# Nanobody design against an Asp23/Gls24 family protein

The starting design was a nanobody (VHH) modelled against an Asp23/Gls24 family envelope stress response protein from Actinomycetota, possibly a single domain of it. All structures and changes in binding were predicted computationally, and none was confirmed by measurement.

Target sequence: MDDLQLARAVREAALATTGVHSMGTGRYAEAATYGAGEKVTGVVVDPDEVRVHIVARYPLAEPLPALAERVRERVASRAEGRPAMVVVEDLEVEQNENL

Starting design: DVQLVESGGGLVQAGGSLRLSCAASGFTSSNYLDYWGRQAPGKGREWVSGIRAIGGKTAYASSVKGRFTISRDNAKNTLYLQMNNLKPEDTALYYCARITLPSPGSRVSAEEHWGQGTQVTVSS

The two are predicted to dock like this:
Amino acid sequence: MDDLQLARAVREAALATTGVHSMGTGRYAEAATYGAGEKVTGVVVDPDEVRVHIVARYPLAEPLPALAERVRERVASRAEGRPAMVVVEDLEVEQNENL
Amino acid sequence: DVQLVESGGGLVQAGGSLRLSCAASGFTSSNYLDYWGRQAPGKGREWVSGIRAIGGKTAYASSVKGRFTISRDNAKNTLYLQMNNLKPEDTALYYCARITLPSPGSRVSAEEHWGQGTQVTVSS
Repeated sequence: MDDLQLARAVREAALATTGVHSMGTGRYAEAATYGAGEKVTGVVVDPDEVRVHIVARYPLAEPLPALAERVRERVASRAEGRPAMVVVEDLEVEQNENL
Repeated sequence: DVQLVESGGGLVQAGGSLRLSCAASGFTSSNYLDYWGRQAPGKGREWVSGIRAIGGKTAYASSVKGRFTISRDNAKNTLYLQMNNLKPEDTALYYCARITLPSPGSRVSAEEHWGQGTQVTVSS
């Protein structure tokens, strides 16, 4: 599996995890994997690890470390033996107010 | 050493008001989300209201919207919750929390810190 295919699988696993709102992007879209005309937001594939940046849904049903571990476990099954690392980059605080 | 210390809880009759305070000390980050949560006996934690340090954007749980107002005094590094028109179902241990946020794209994750809480009891 090439890096772009790996990144897609990892992103899908992260987004499927309850409590994840969206993928993080960094301020300048630096948290991503790039390939031939495509970008996978929130996943950085390095030789030594796969790093996932998420925006957590707030209010949380669990402590942030517990959410991060659930994401890490699900992502790890897609990482083809590379260690998985999860960064909670931000939180999306739910509200119904018009902004 | 970081610390969050709540105060202002007490016993109040339904329809009454209280203002809770949360004094923060020892924090070095300027990018954070502060919030109030509450926990009634035998129930899980409930998020009540939050405010971002940068930009001051606020949010409220639907159960308290229109009755509670969150605010900050940056000079005192103190978070407030003004609670009006209190109801018996607002009875809970109220605690403040701070989530320190990383720089975007950082390998450092958000970290959550908690106060010990202050009891609010609303009688009929």

With residues numbered sequentially along each chain, the binder's CDR3 loop lay along target Met85 to Leu91. Binder Ser109 and Ala110 hydrogen-bonded to the backbone of target Val88, while binder Arg107 and, from CDR2, Arg52 formed salt bridges with target Glu49 and Asp90, respectively. Binder Leu33, Tyr35, Trp47 and Ile99 gathered around target Tyr58 in a largely hydrophobic patch.

Each variant carried substitutions in the binder and was built from, and compared with, the best design so far.

## CDR2 and CDR3 along the target strands

The first variant combined Ile54→Arg and Leu101→Phe. Ile54 in CDR2 had no stable target contact, and Leu101 in CDR3 rested against target Asp90. Binding to the target was predicted to be diminished by the pair. The complex could not be modelled reliably, and neither substitution could be singled out.

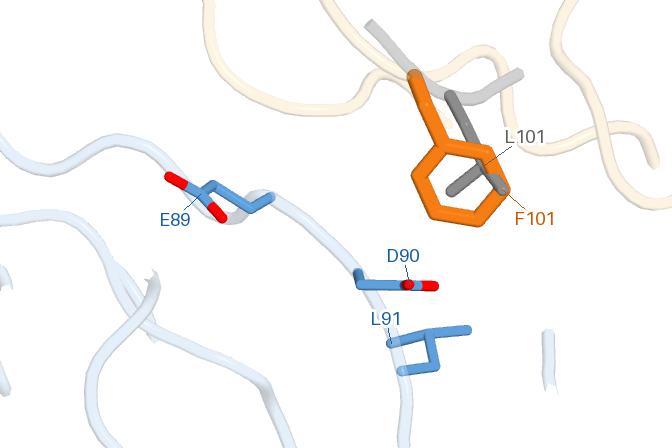
Leu101→Phe is shown with target Glu89, Asp90 and Leu91, with the old side chain gray, the new one orange and target residues blue. Dashes in these pictures mark polar contacts in a single prediction; a bond that most other predictions lack is treated as absent in the text.

Leu101→Val changed only the leucine beside target Asp90. There was reason to expect that it made binding weaker. No dependable binding position emerged, but a short, β-branched valine may have failed to reach the surface that leucine covered.

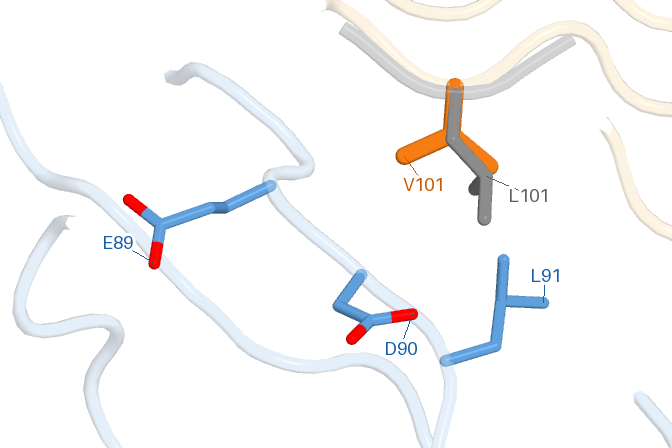
Leu101→Val is laid onto the earlier design's pose beside target Glu89, Asp90 and Leu91.

Val108→Thr placed a hydroxyl on a CDR3 residue that only grazed target Val87. When it was introduced, the complex was predicted to be weaker. The binder's placement was uncertain, and so slight an original contact did not explain the loss.

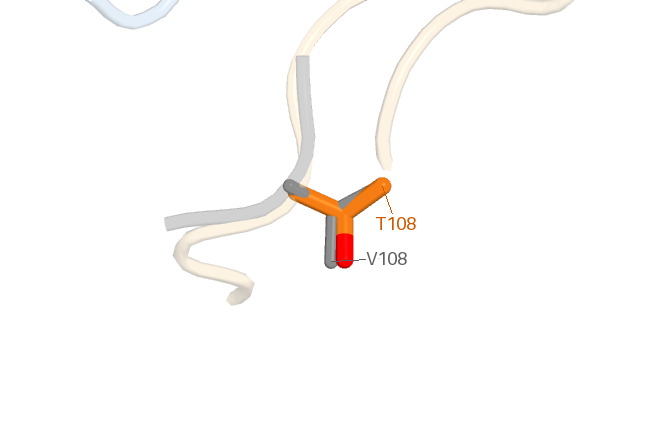
Val108→Thr is shown with no target residue close enough to draw.

Next, Ile99→Thr was examined, at a CDR3 position nestled against target Tyr58, Leu64 and Leu91. Predicted binding was diminished by it. The new contacts could not be assigned, although a smaller, polar side chain probably suited these hydrophobic neighbors poorly.

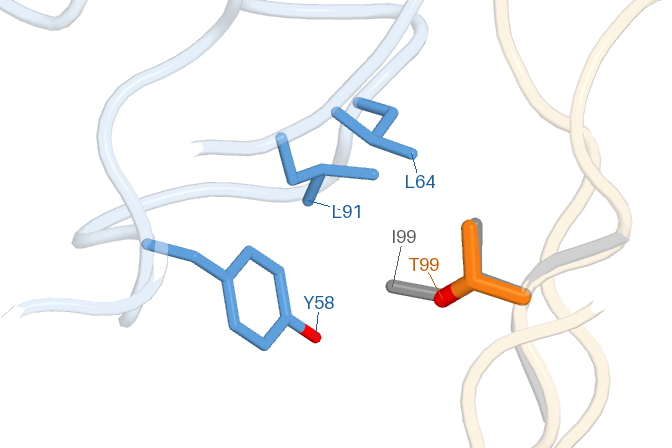
Ile99→Thr is laid onto the earlier design's pose among target Tyr58, Leu64 and Leu91.

Lys57→Thr was paired with Leu101→Phe. The CDR2 lysine had brushed target Gln95, and the leucine lay on target Asp90. The pair was expected to make binding weaker. No reliable arrangement was found. Phe101 was a suspect because the first variant shared it, but neither variant isolated it.

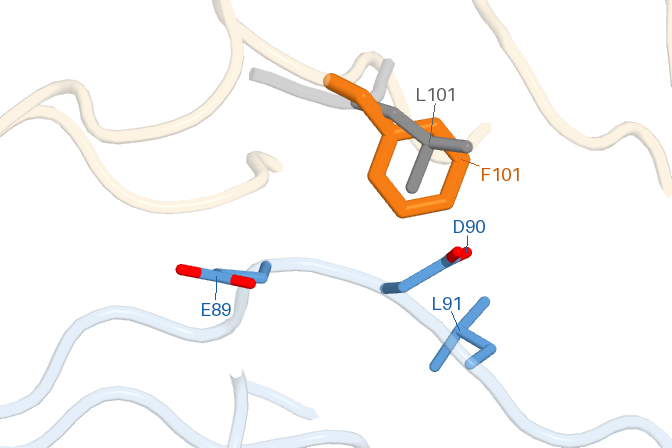
Leu101→Phe is shown beside target Glu89, Asp90 and Leu91.

Ser106→Lys put a long, positive side chain where serine had lightly touched target His53 and Val87. With it, the computed complex was weaker. Its geometry was unresolved, so repulsion from target Arg51 or binder Arg107 remained only a possibility.

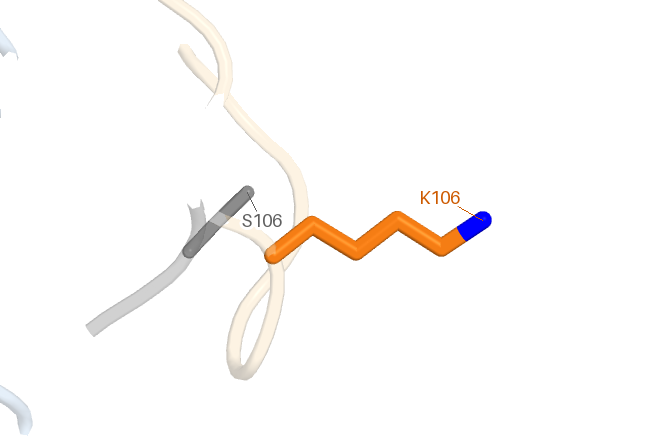
Ser106→Lys is laid onto the earlier design's pose, with no target residue near enough to draw.

Ala59→Leu and Pro102→Lys were examined together. Ala59 in CDR2 had sat against target Val93 and Gln95, and Pro102 in CDR3 against target Glu89. Predicted binding was diminished, and the binder could not be placed with confidence. Crowding at position 59 or loss of proline's rigidity could each have contributed.

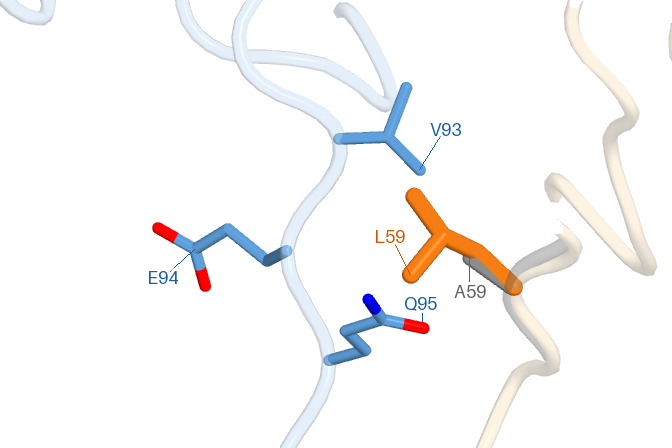
Ala59→Leu is laid onto the earlier design's pose near target Val93, Glu94 and Gln95.

Ile99→Val and Ser106→Gly shortened two CDR3 residues, the first in contact with target Tyr58, Leu64 and Leu91, the second skimming target His53 and Val87. There was reason to expect weaker binding. No trustworthy model resulted; reduced hydrophobic packing and a more flexible loop were both plausible causes.

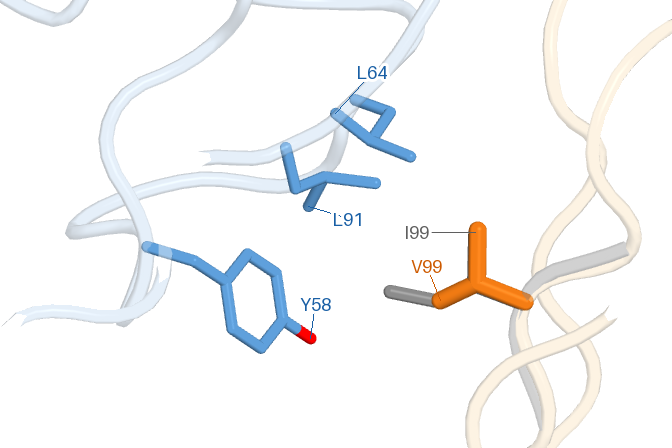
Ile99→Val is laid onto the earlier design's pose among target Tyr58, Leu64 and Leu91.

Ala110→Tyr enlarged a residue that lay against target Val88 and shared a backbone-to-backbone hydrogen bond with it. When it was introduced, the predicted complex was weaker and had no well-defined arrangement. Such a bond requires the chains to approach closely, which a bulky ring may have prevented.

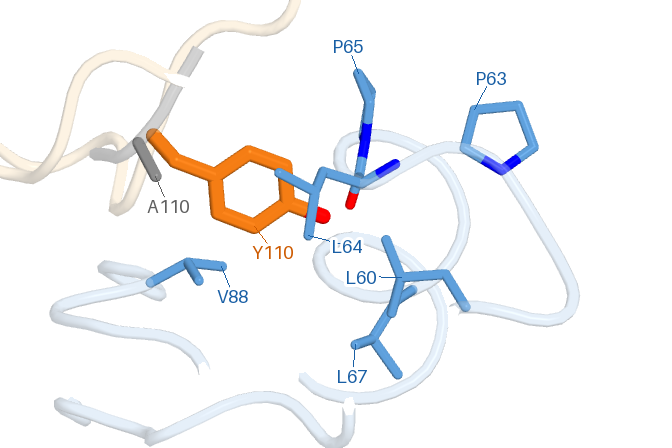
Ala110→Tyr is laid onto the earlier design's pose near target Leu60, Pro63, Leu64, Pro65, Leu67 and Val88.

## The patch around target Tyr58 and Leu64

Here Tyr35→Ile and Lys57→Ile were examined. Tyr35 in CDR1 had leaned on target Tyr58, while Lys57 only just reached target Gln95. Predicted binding was greatly enhanced, and both substitutions were carried forward in the new best design so far.

Ile35 still met target Tyr58, whereas Ile57 had no lasting contact. Binder Leu33 no longer touched target Tyr58, and binder Ser109 lost its packing against target Val87. The smaller aliphatic side chain at position 35 may have let the surfaces fit better, though this variant could not separate the two substitutions.

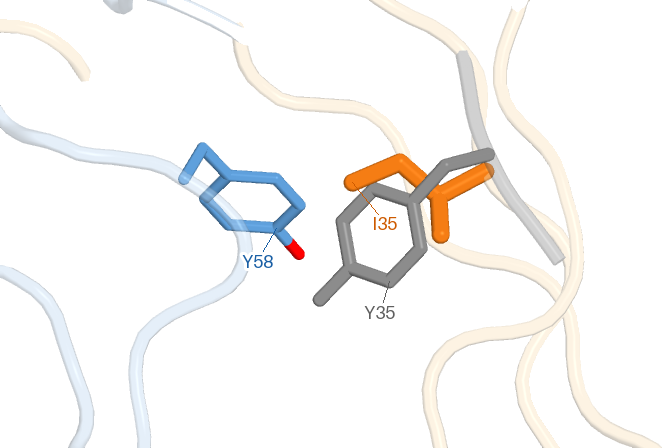
Tyr35→Ile is shown beside target Tyr58.

Thr58→Gln came with Glu112→Tyr. Binder Thr58 had no consistent target contact, but Glu112 in CDR3 lay against target Pro63 and Leu64 and hydrogen-bonded to the latter's backbone. The pair was expected to make binding much weaker.

Gln58 stayed out of contact, and Tyr112 rested on target Tyr58 and Leu64 without the hydrogen bond. Binder Gly105 gained a backbone hydrogen bond to target Glu30, while binder Pro104 left target Gly26. The new packing may not have compensated for glutamate's bond, although an effect of Gln58 could not be excluded.

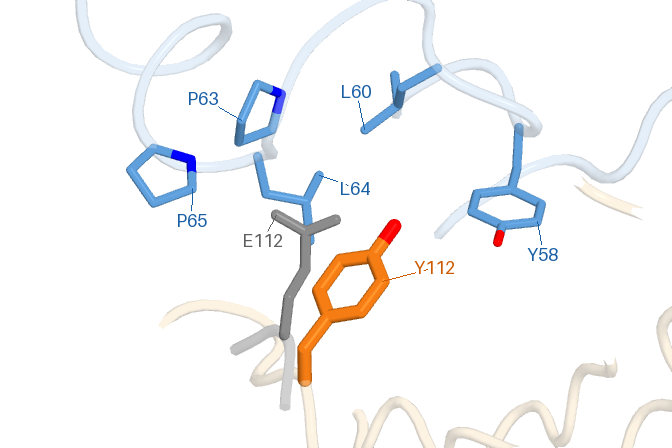
Glu112→Tyr is shown with target Tyr58, Leu60, Pro63, Leu64 and Pro65.

## The loops facing target Val88 to Leu91

Pro102→Trp replaced the proline against target Glu89 with a large aromatic residue. When it was introduced, the computed complex was far weaker. Tryptophan reached target Gly26, His53, Val87 and Glu89, but binder Pro104 lost its packing with target Gly26, as did binder Arg107 with target Arg51. The added contacts apparently came at the expense of the loop's shape.

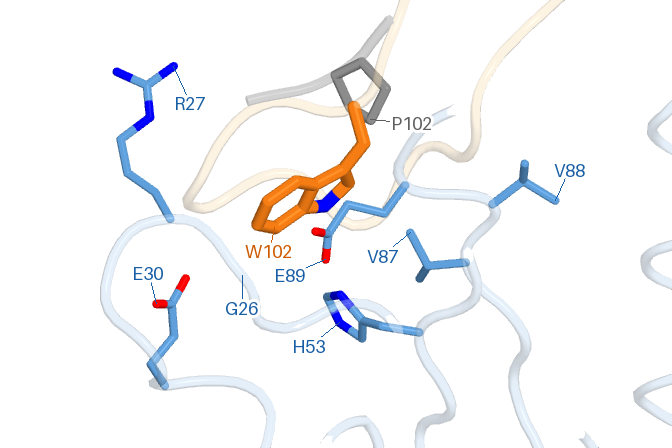
Pro102→Trp is shown with target Gly26, Arg27, Glu30, His53, Val87, Val88 and Glu89.

Leu101→Phe was then examined alone, at the contact with target Asp90. Predicted binding was sharply diminished by it. Phenylalanine touched target Asp90 and Leu91, and binder Ser109 regained target Val87, but binder Pro102 and Pro104 came away from target Glu89 and Gly26, respectively. The ring probably displaced the loop. Together with the valine result, this suggested a site fitted to leucine's size and shape.

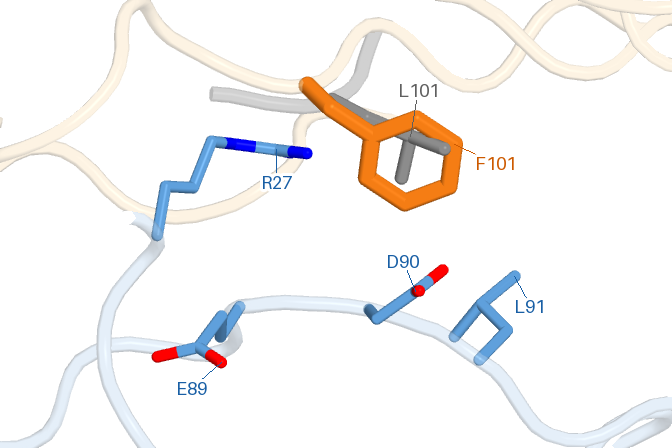
Leu101→Phe is shown with target Arg27, Glu89, Asp90 and Leu91.

Gly105→Tyr and Ser109→Tyr added two rings to CDR3. The backbone of Gly105 had hydrogen-bonded to target Glu89, and Ser109 to the backbone of target Val88. There was reason to expect much weaker binding. No convincing complex was obtained; either ring could have disrupted a close polar contact made by a small residue.

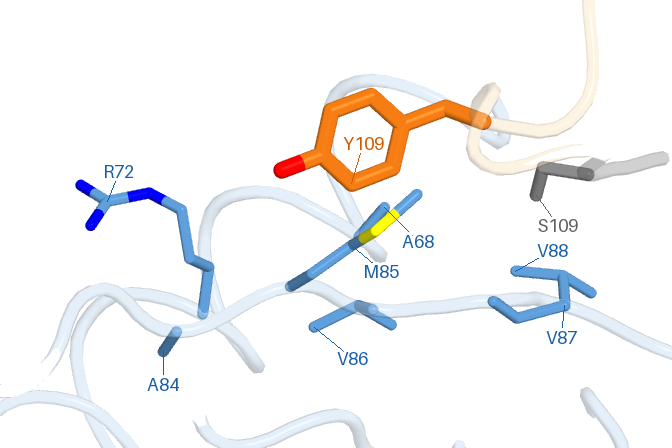
Ser109→Tyr is shown with target Ala68, Arg72 and Ala84 through Val88.

Ser103→Arg changed a CDR3 residue that had no persistent contact with the target. When it was introduced, the complex was predicted to be tighter, and this variant became the best design so far. Arginine made no stable contact either, but neighboring binder Pro104 now also touched target Glu89. A subtle loop adjustment or longer-range attraction to the acidic target may have helped; direct contacts did not settle the question.

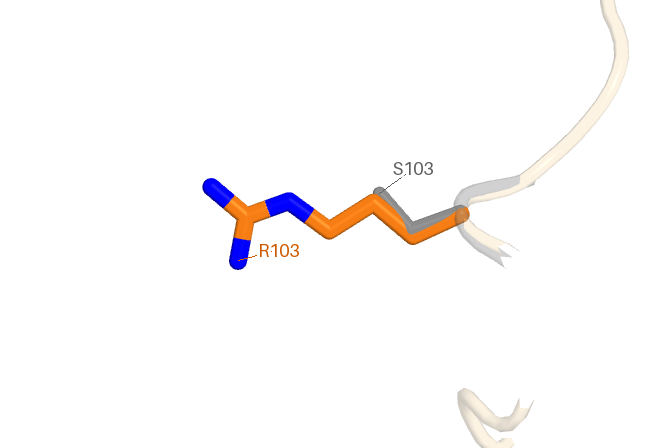
Ser103→Arg is shown with no target residue close enough to draw.

Pro102→Lys was examined on its own, again replacing the proline on target Glu89. Predicted binding was greatly diminished, and the binder's position was left uncertain. Although lysine could in principle pair with glutamate, the losses with both lysine and tryptophan suggested that proline's compact, rigid ring mattered more.

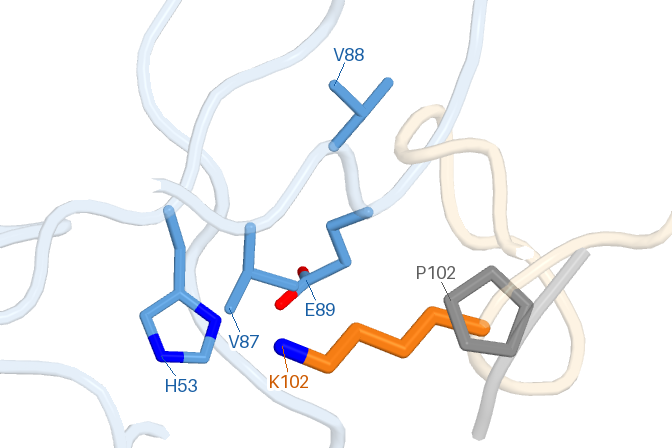
Pro102→Lys is laid onto the earlier design's pose near target His53, Val87, Val88 and Glu89.

Arg52→Lys was combined with Ser109→Tyr. Arg52 had formed a salt bridge with target Asp90 and a hydrogen bond to the backbone of target Leu91, while Ser109 bonded to the backbone of target Val88. The pair was expected to make binding far weaker, and no reliable contacts could be read. Lysine kept the charge but lacked arginine's branched set of hydrogen-bond donors; equally, Tyr109 could have caused the loss.

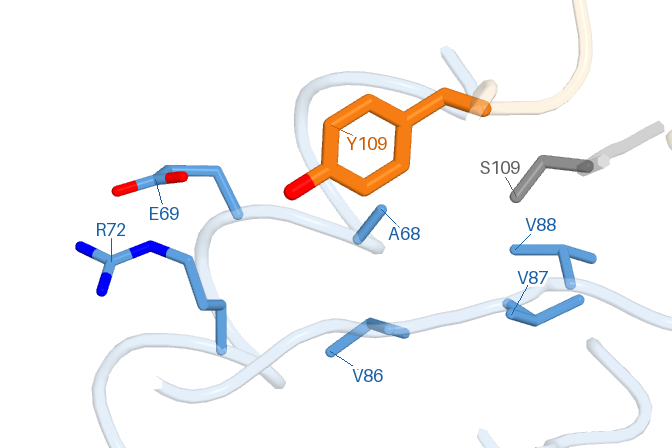
Ser109→Tyr is shown with target Ala68, Glu69, Arg72, Val86, Val87 and Val88.

## CDR1 opposite target Tyr58

Ile35→Tyr restored the original residue where isoleucine lay against target Tyr58, leaving binder Ile57 and Arg103 in place. When it was introduced, the predicted complex was much weaker and lacked a clear binding position. This isolated position 35 and implied that isoleucine contributed substantially to the earlier gain, perhaps because tyrosine was too bulky or polar there. The contribution of Ile57 remained unknown.

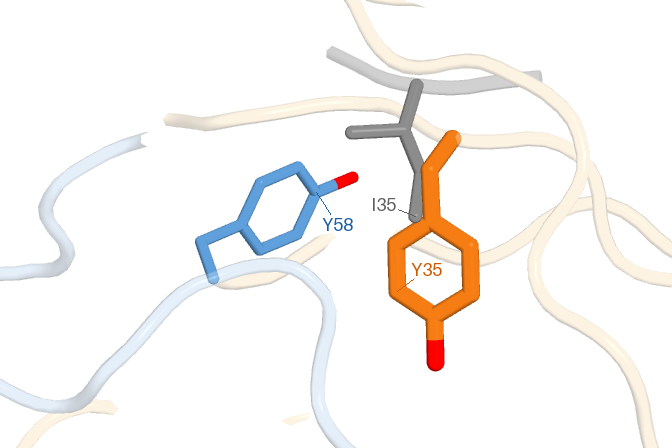
Ile35→Tyr is shown beside target Tyr58.

## The interface as a whole

The best design overall carried Tyr35→Ile, Lys57→Ile and Ser103→Arg. It was predicted to bind far better than the starting design, with moderate confidence in the modelled interface.

Final design: DVQLVESGGGLVQAGGSLRLSCAASGFTSSNYLDIWGRQAPGKGREWVSGIRAIGGITAYASSVKGRFTISRDNAKNTLYLQMNNLKPEDTALYYCARITLPRPGSRVSAEEHWGQGTQVTVSS

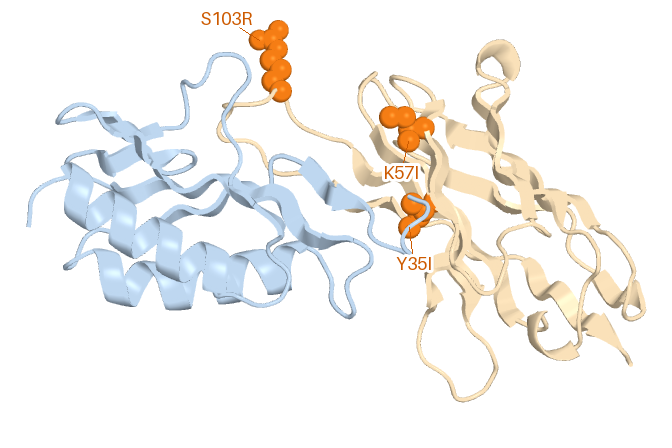
The final complex is shown with the target pale blue, the binder pale orange and the side chains that differ from the start as orange spheres.

The predictions favored a binder that covered target Tyr58 with medium-sized aliphatic side chains, Ile35 and Ile99, and followed the target strands with a precisely shaped CDR3. That loop did best with leucine at 101, proline at 102 and a small alanine at 110. Arginine was favored at 103 despite having no steady partner, but positive charge was no general remedy, since lysine at 102 or 106 lowered predicted binding.

The modelled polar anchors were binder Arg52 on target Asp90 and Leu91, Gly105 on target Glu89, Arg107 on target Glu49, Ser109 and Ala110 on target Val88, and Glu112 on target Leu64. The models supported keeping them, although Arg107 was never varied and the others, except Ala110, changed only alongside a second substitution. The predictions disfavored threonine at binder positions 99 and 108, valine at 101 and the aromatic residues tried at 35, 101, 102 and 110, even where a larger ring touched more of the target.